Q: What is the target, and where does the binder sit?

A: It is MsrB, a methionine sulfoxide reductase that repairs oxidized methionine in proteins. A 65-residue helical minibinder is modelled against a patch of strands and surrounding loops, rich in aromatic side chains and edged with charges.

Q: Here is the target: MTDAADPPPLPANPLTLSDEDWRARLDPLAYEVLRRRGTERAFTGEYWNEKRPGLYRCRGCGAPLFDAAAKYESGTGWPSFWQPVDPAAIHLKEDRTLWMRRTEVLCARCGGHLGHVFDDGPEPTGKRYCLNSAALRLEPADPNEGGGASVTAPRTEG

And the starting binder: MLERYSPRFQRDFRRMLEVLRERRRAGRPLSPQRIRNAVDFFLMSQRGEGSEEAAEELFRIALRQ

The two are predicted to dock like this:
Amino acid sequence: MTDAADPPPLPANPLTLSDEDWRARLDPLAYEVLRRRGTERAFTGEYWNEKRPGLYRCRGCGAPLFDAAAKYESGTGWPSFWQPVDPAAIHLKEDRTLWMRRTEVLCARCGGHLGHVFDDGPEPTGKRYCLNSAALRLEPADPNEGGGASVTAPRTEG
Amino acid sequence: MLERYSPRFQRDFRRMLEVLRERRRAGRPLSPQRIRNAVDFFLMSQRGEGSEEAAEELFRIALRQ
């Protein structure tokens, strides 16, 4: 007999999970952001001023999304990156509101809402992925796993 | 005038303004486009207090910091 007290393991394809499944798995703020497209308040998230090296994973499904080497100080109250670890890690979707058109950033594996991307970012990409800390989980770099990657640092903040 | 917005909204927006001022003093002001996008993102975080009027008003205030 399966004990229903623990959530089942994450399926191979997290897109099969219902909204109820996600609500049961996620703390309330992560659920609000990832599944209800909420936006956390500026300067309140865990990572807006985070500097440690490592890999930012989707807080919903664990997929790798952004390397800390692409993180930079944007002058806003949210964590900002100039590229994902892989273009395929994210899905971009047009998002229209009353006052402007925006491009929503989703986790490609689970469809979770991460934030938005703007064209006001630094070289080399010119992009600013402005994300919610509540949608991310930093896996700090293991100093014993070897050499640092050379990453082109932004020349300007944007 | 920010008085028409909730106390929480006012507090959050004033924090953003202080950061903009600090960046200007440090010689690293945000571009006008970055400020507009930051204000839009700010309004997304403010649970139904966003509007085209609010976006334009806050942008003008933020731009002058």

How is each mutant judged?

A: Against the incumbent, the best design so far, on which it is built. Structures and outcomes alike come from computation, not from an assay.

Q: Binder R23, in helix 1, touches target G75 and forms a salt bridge with E157. Is R23L predicted to help or harm binding?

A: It harms it greatly. No reliable pose emerges, perhaps because leucine has neither arginine's reach nor its charge.

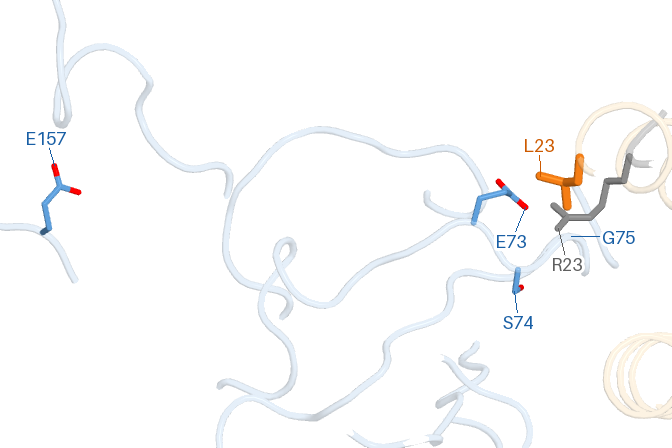
R23L near target G75 and E157, with the old side chain gray, the new one orange and target residues blue. Only one of the repeated predictions is pictured each time, with dashes for its possible hydrogen bonds; a bond that most other predictions lack is treated as absent in the text.

Q: Binder S51, in a loop, grazes target W99. How would binding shift with S51L?

A: It is predicted to weaken sharply. The binder's placement becomes uncertain; the loop may lack room for leucine.

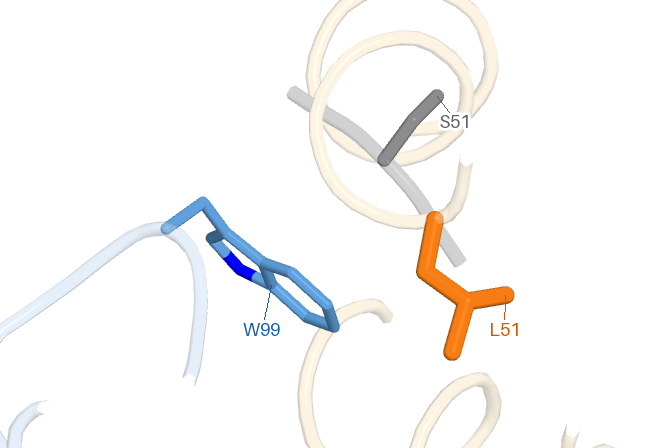
S51L beside target W99.

Q: Its neighbour G50 also brushes target W99. Give me a call on G50I: keep, cut, or indifferent?

A: Cut; predicted binding worsens. Isoleucine still only brushes W99, while binder L43 loses contact with that ring. The loop may need glycine's backbone freedom.

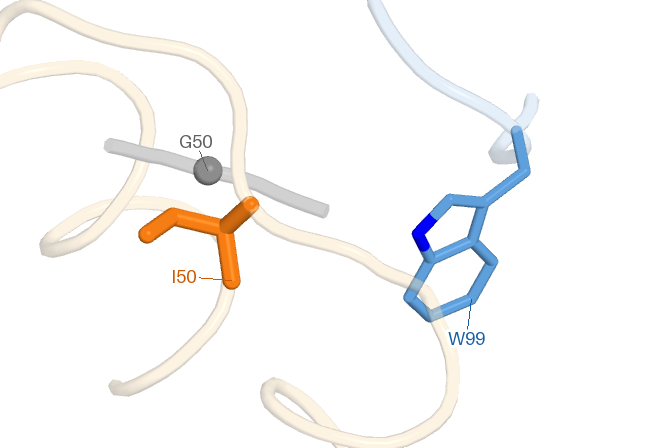
G50I beside target W99.

Q: Binder F41, in helix 2, nestles among target T39, W78, H116, F118 and C130. True or false: F41W would cost some binding.

A: True, a large loss is predicted. There is no dependable pose, and the larger ring probably overfills this pocket.

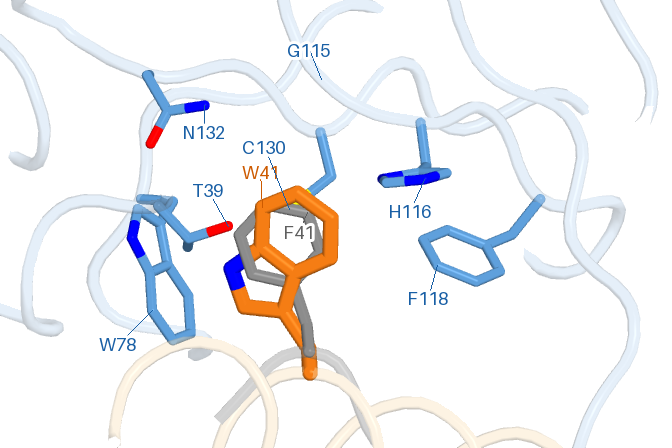
F41W among target T39, W78, H116, F118 and C130.

Q: Binder L43, in helix 2, rests against target W99. Does L43F help or harm?

A: It harms predicted binding. Phenylalanine still meets W99, so the contacts don't explain the drop.

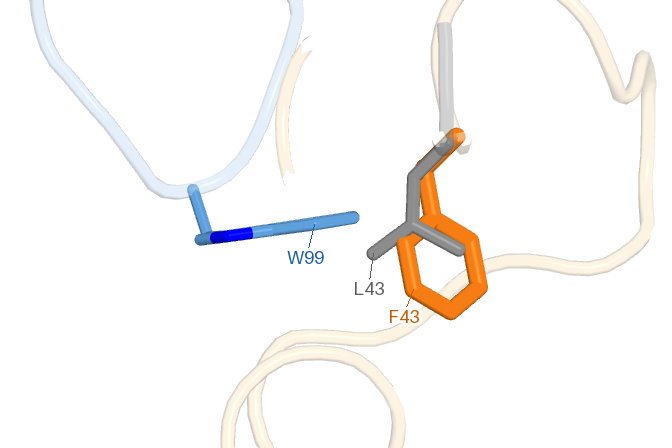
L43F beside target W99.

Q: Binder R34, in helix 2, hydrogen-bonds to the backbone of target S74 and D120 and pairs with D120's charge, close to the positive R128. What would R34L do to binding?

A: It would likely weaken severely, by the prediction. No trustworthy pose remains. Leucine removes the possible repulsion, but the lost polar bonds presumably matter more.

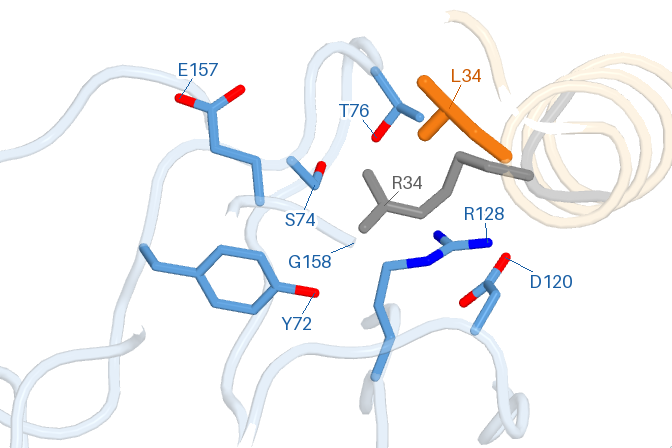
R34L overlaid on the earlier pose, near target S74, D120 and R128.

Q: Binder D12, in helix 1, forms a salt bridge with target R41. Your call on D12E?

A: Cut; computed binding worsens. The longer glutamate keeps the bridge and also lies against R41, which leaves the decline unexplained.

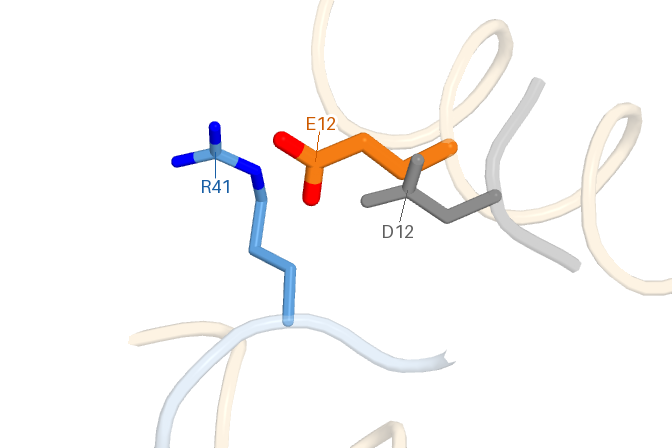
D12E beside target R41.

Q: Back to binder R34 and its bonds to target S74 and D120. True or false: R34V would cost binding.

A: True, the expected loss is large. The binder again cannot be placed reliably. Like leucine, valine cannot supply arginine's side-chain hydrogen bonds, which suggests a shared cause.

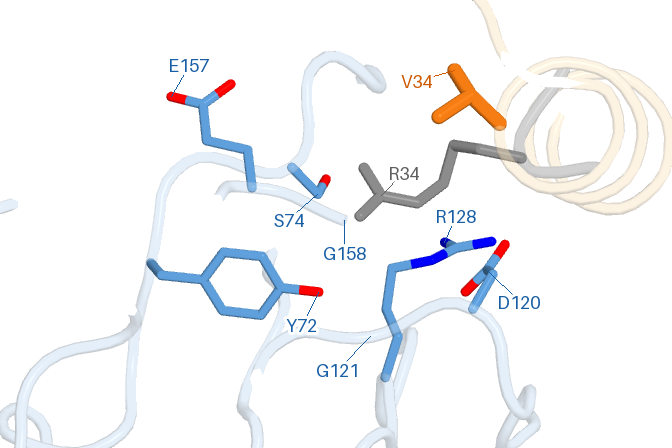
R34V overlaid on the earlier pose, near target S74, D120 and R128.

Q: Tell me plainly whether F41M, replacing the binder's ring in the pocket around target W78, helps or harms.

A: It helps predicted binding, and this mutant becomes the incumbent. Methionine keeps target W78, H116, F118 and C130 but gives up T39, and binder M16 leaves W78. A flexible, unbranched chain may fit the pocket better than a rigid ring.

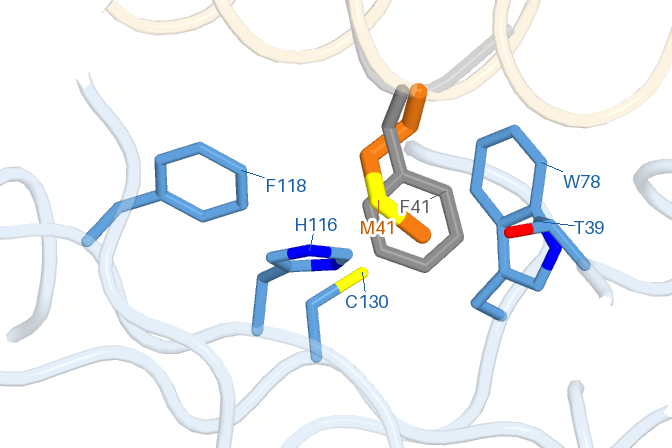
F41M among target T39, W78, H116, F118 and C130.

Q: Binder S45, in helix 2, sits against target T39. How would binding shift with S45Y?

A: It is expected to weaken greatly. No convincing pose results, possibly because tyrosine is too large for the gap.

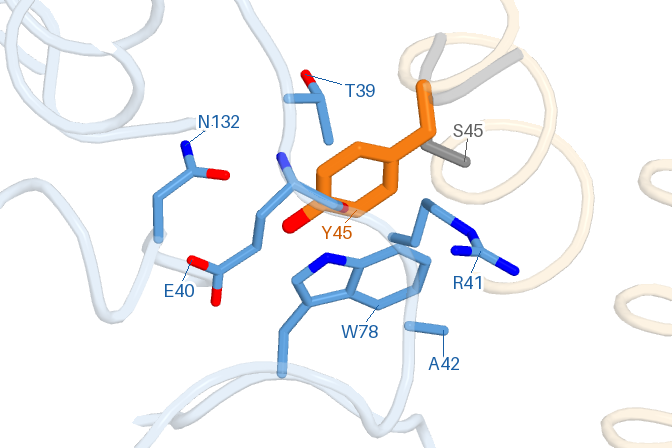
S45Y overlaid on the earlier pose, near target T39, R41 and W78.

Q: Binder Q33, in helix 2, just reaches target D120. Q33H: keep, cut, or indifferent?

A: Indifferent; predicted binding is flat, so Q33 stays. Histidine hydrogen-bonds to target D119 and leans on D120, but binder R34 loses a hydrogen bond to the backbone of target G158. These changes may cancel.

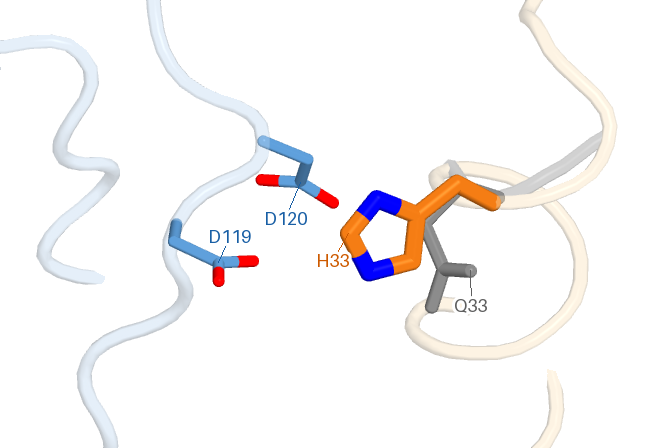
Q33H beside target D119 and D120.

Q: True or false: S45Q, at the binder serine against target T39, would cost binding.

A: True, a heavy loss is predicted. The pose is uncertain, as with tyrosine. Glutamine is polar and flexible, so size looks like the common problem.

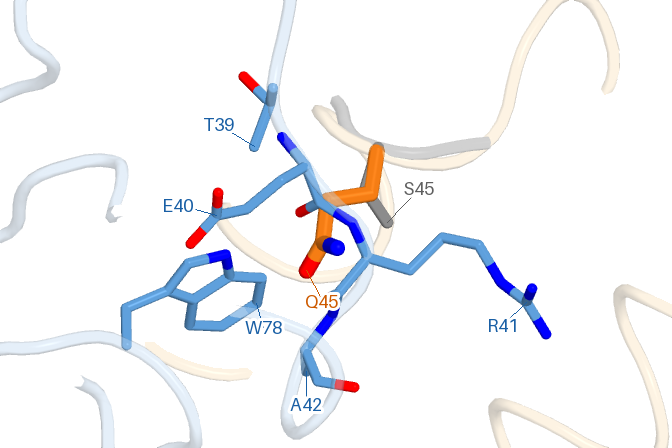
S45Q overlaid on the earlier pose, near target T39, R41 and W78.

Q: Binder N37, in helix 2, contacts target F118 and hydrogen-bonds to D120. Does N37L help or harm?

A: It harms modelled binding badly. The binder adopts a different pose, with leucine only skimming target T39. Since the side chains are similar in size, the amide's hydrogen bond probably helps set the orientation.

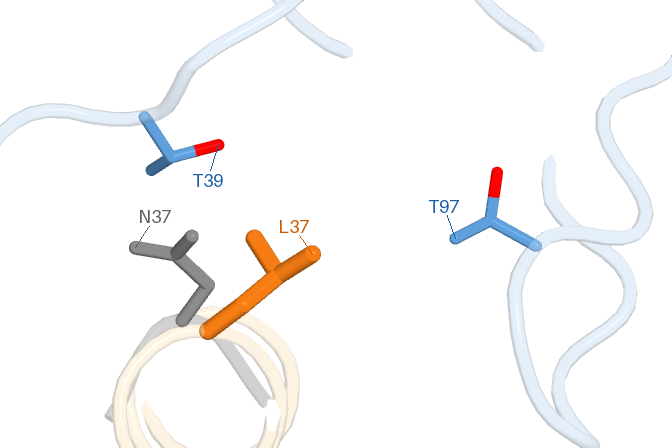
N37L near target T39 and T97, with the old binder overlaid on the new pose.

Q: Binder A38, in helix 2, lightly touches target T76 and W78. How would binding shift with A38G?

A: It is predicted to strengthen greatly, and the edit joins F41M in the incumbent. Glycine makes only faint contact with target W78 and R128, which doesn't explain the gain. It usually destabilizes helices, but removing the methyl may let this one settle closer.

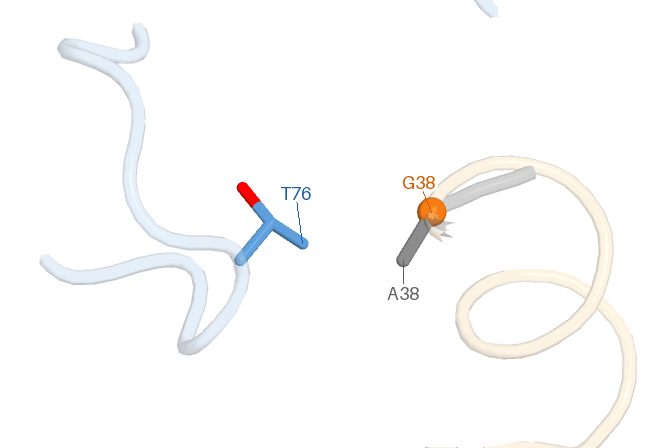
A38G beside target T76.

Q: Binder M41 lies among target W78, H116, F118 and C130. Your call on M41L?

A: Cut; predicted binding falls steeply. The pose changes, and leucine meets target T39 instead. Its branched shape may not fit where methionine does, so hydrophobicity alone seems insufficient.

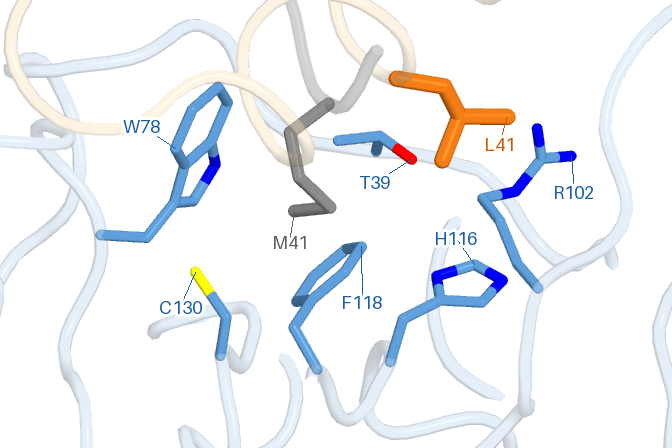
M41L with target T39, W78, H116, F118 and C130.

Q: Binder E52, in helix 3, lies against target W99. True or false: E52M would cost binding.

A: True, the computed loss is large. The pose shifts and methionine meets target M100. Binder R23 and L30 leave target G75, and binder R34 leaves T76. Binder M16 regains target W78 and binder D40 forms a salt bridge with R102, while binder R11 nears the like-charged R41. The new hydrophobic contact may draw the binder out of position.

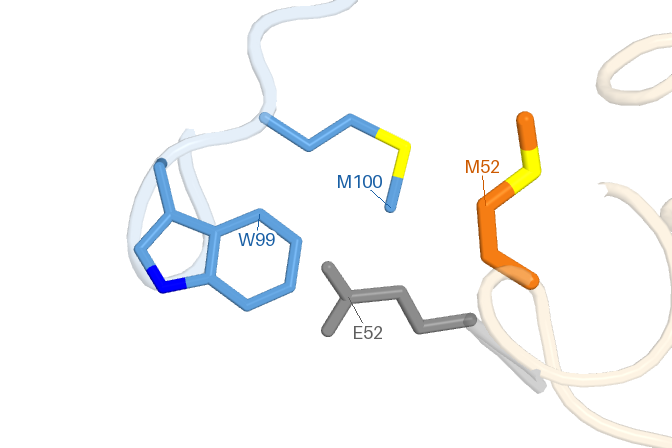
E52M beside target W99 and M100.

Q: Binder S51 is the loop serine grazing target W99. Does S51A help or harm?

A: Neither, really, in the prediction, so the incumbent stands. Alanine makes no consistent target contact. Binder L43 loses W99, binder R34 gains a salt bridge with target E157, and binder R11 approaches target R41. Set beside S51L, this suggests that smallness matters more here than the hydroxyl.

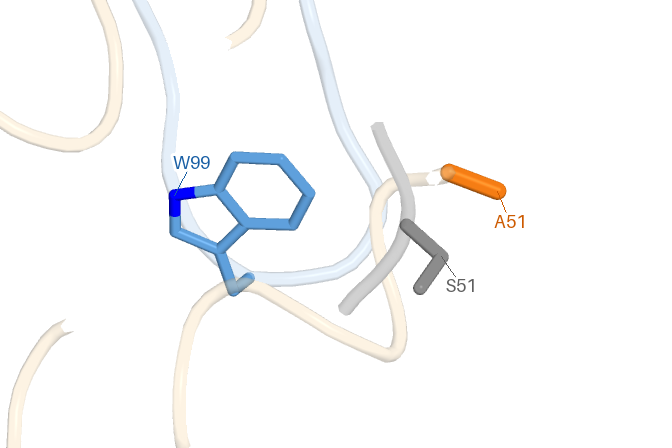
S51A beside target W99.

Q: Which design comes out best?

A: F41M+A38G, with a confidently modelled interface and far better predicted binding than the start. Its sequence is: MLERYSPRFQRDFRRMLEVLRERRRAGRPLSPQRIRNGVDMFLMSQRGEGSEEAAEELFRIALRQ

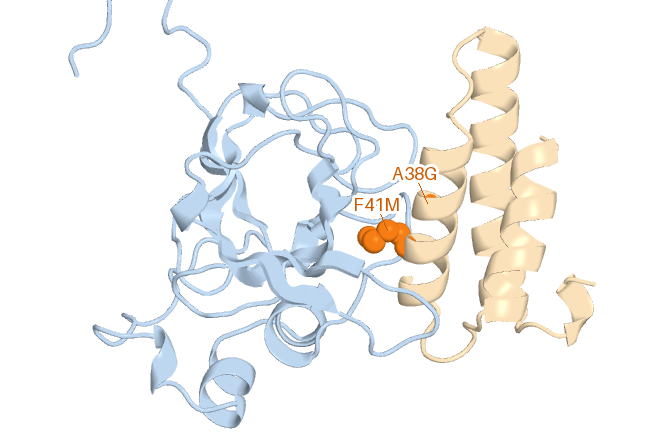
The final complex, with the target pale blue, the binder pale orange and F41M+A38G marked by orange spheres.

Q: What does this target want from a binder?

A: The predictions favor an interface carried by helix 2. Methionine at 41 suits the pocket of target W78, H116, F118 and C130 better than phenylalanine, and glycine at 38 outdoes alanine. Binder R34 and N37 supply hydrogen bonds around target D120, and a small serine at 45 fits against target T39.

On the flanks, they favor binder L43 and E52 against target W99, with glycine at 50 and a small residue at 51. In helix 1, they favor D12 paired with target R41, and R23 reaching target G75.

They argue against tryptophan or leucine at 41, added bulk at 12, 43, 45, 50 or 51, and hydrophobic replacements for binder R23, R34, N37 or E52.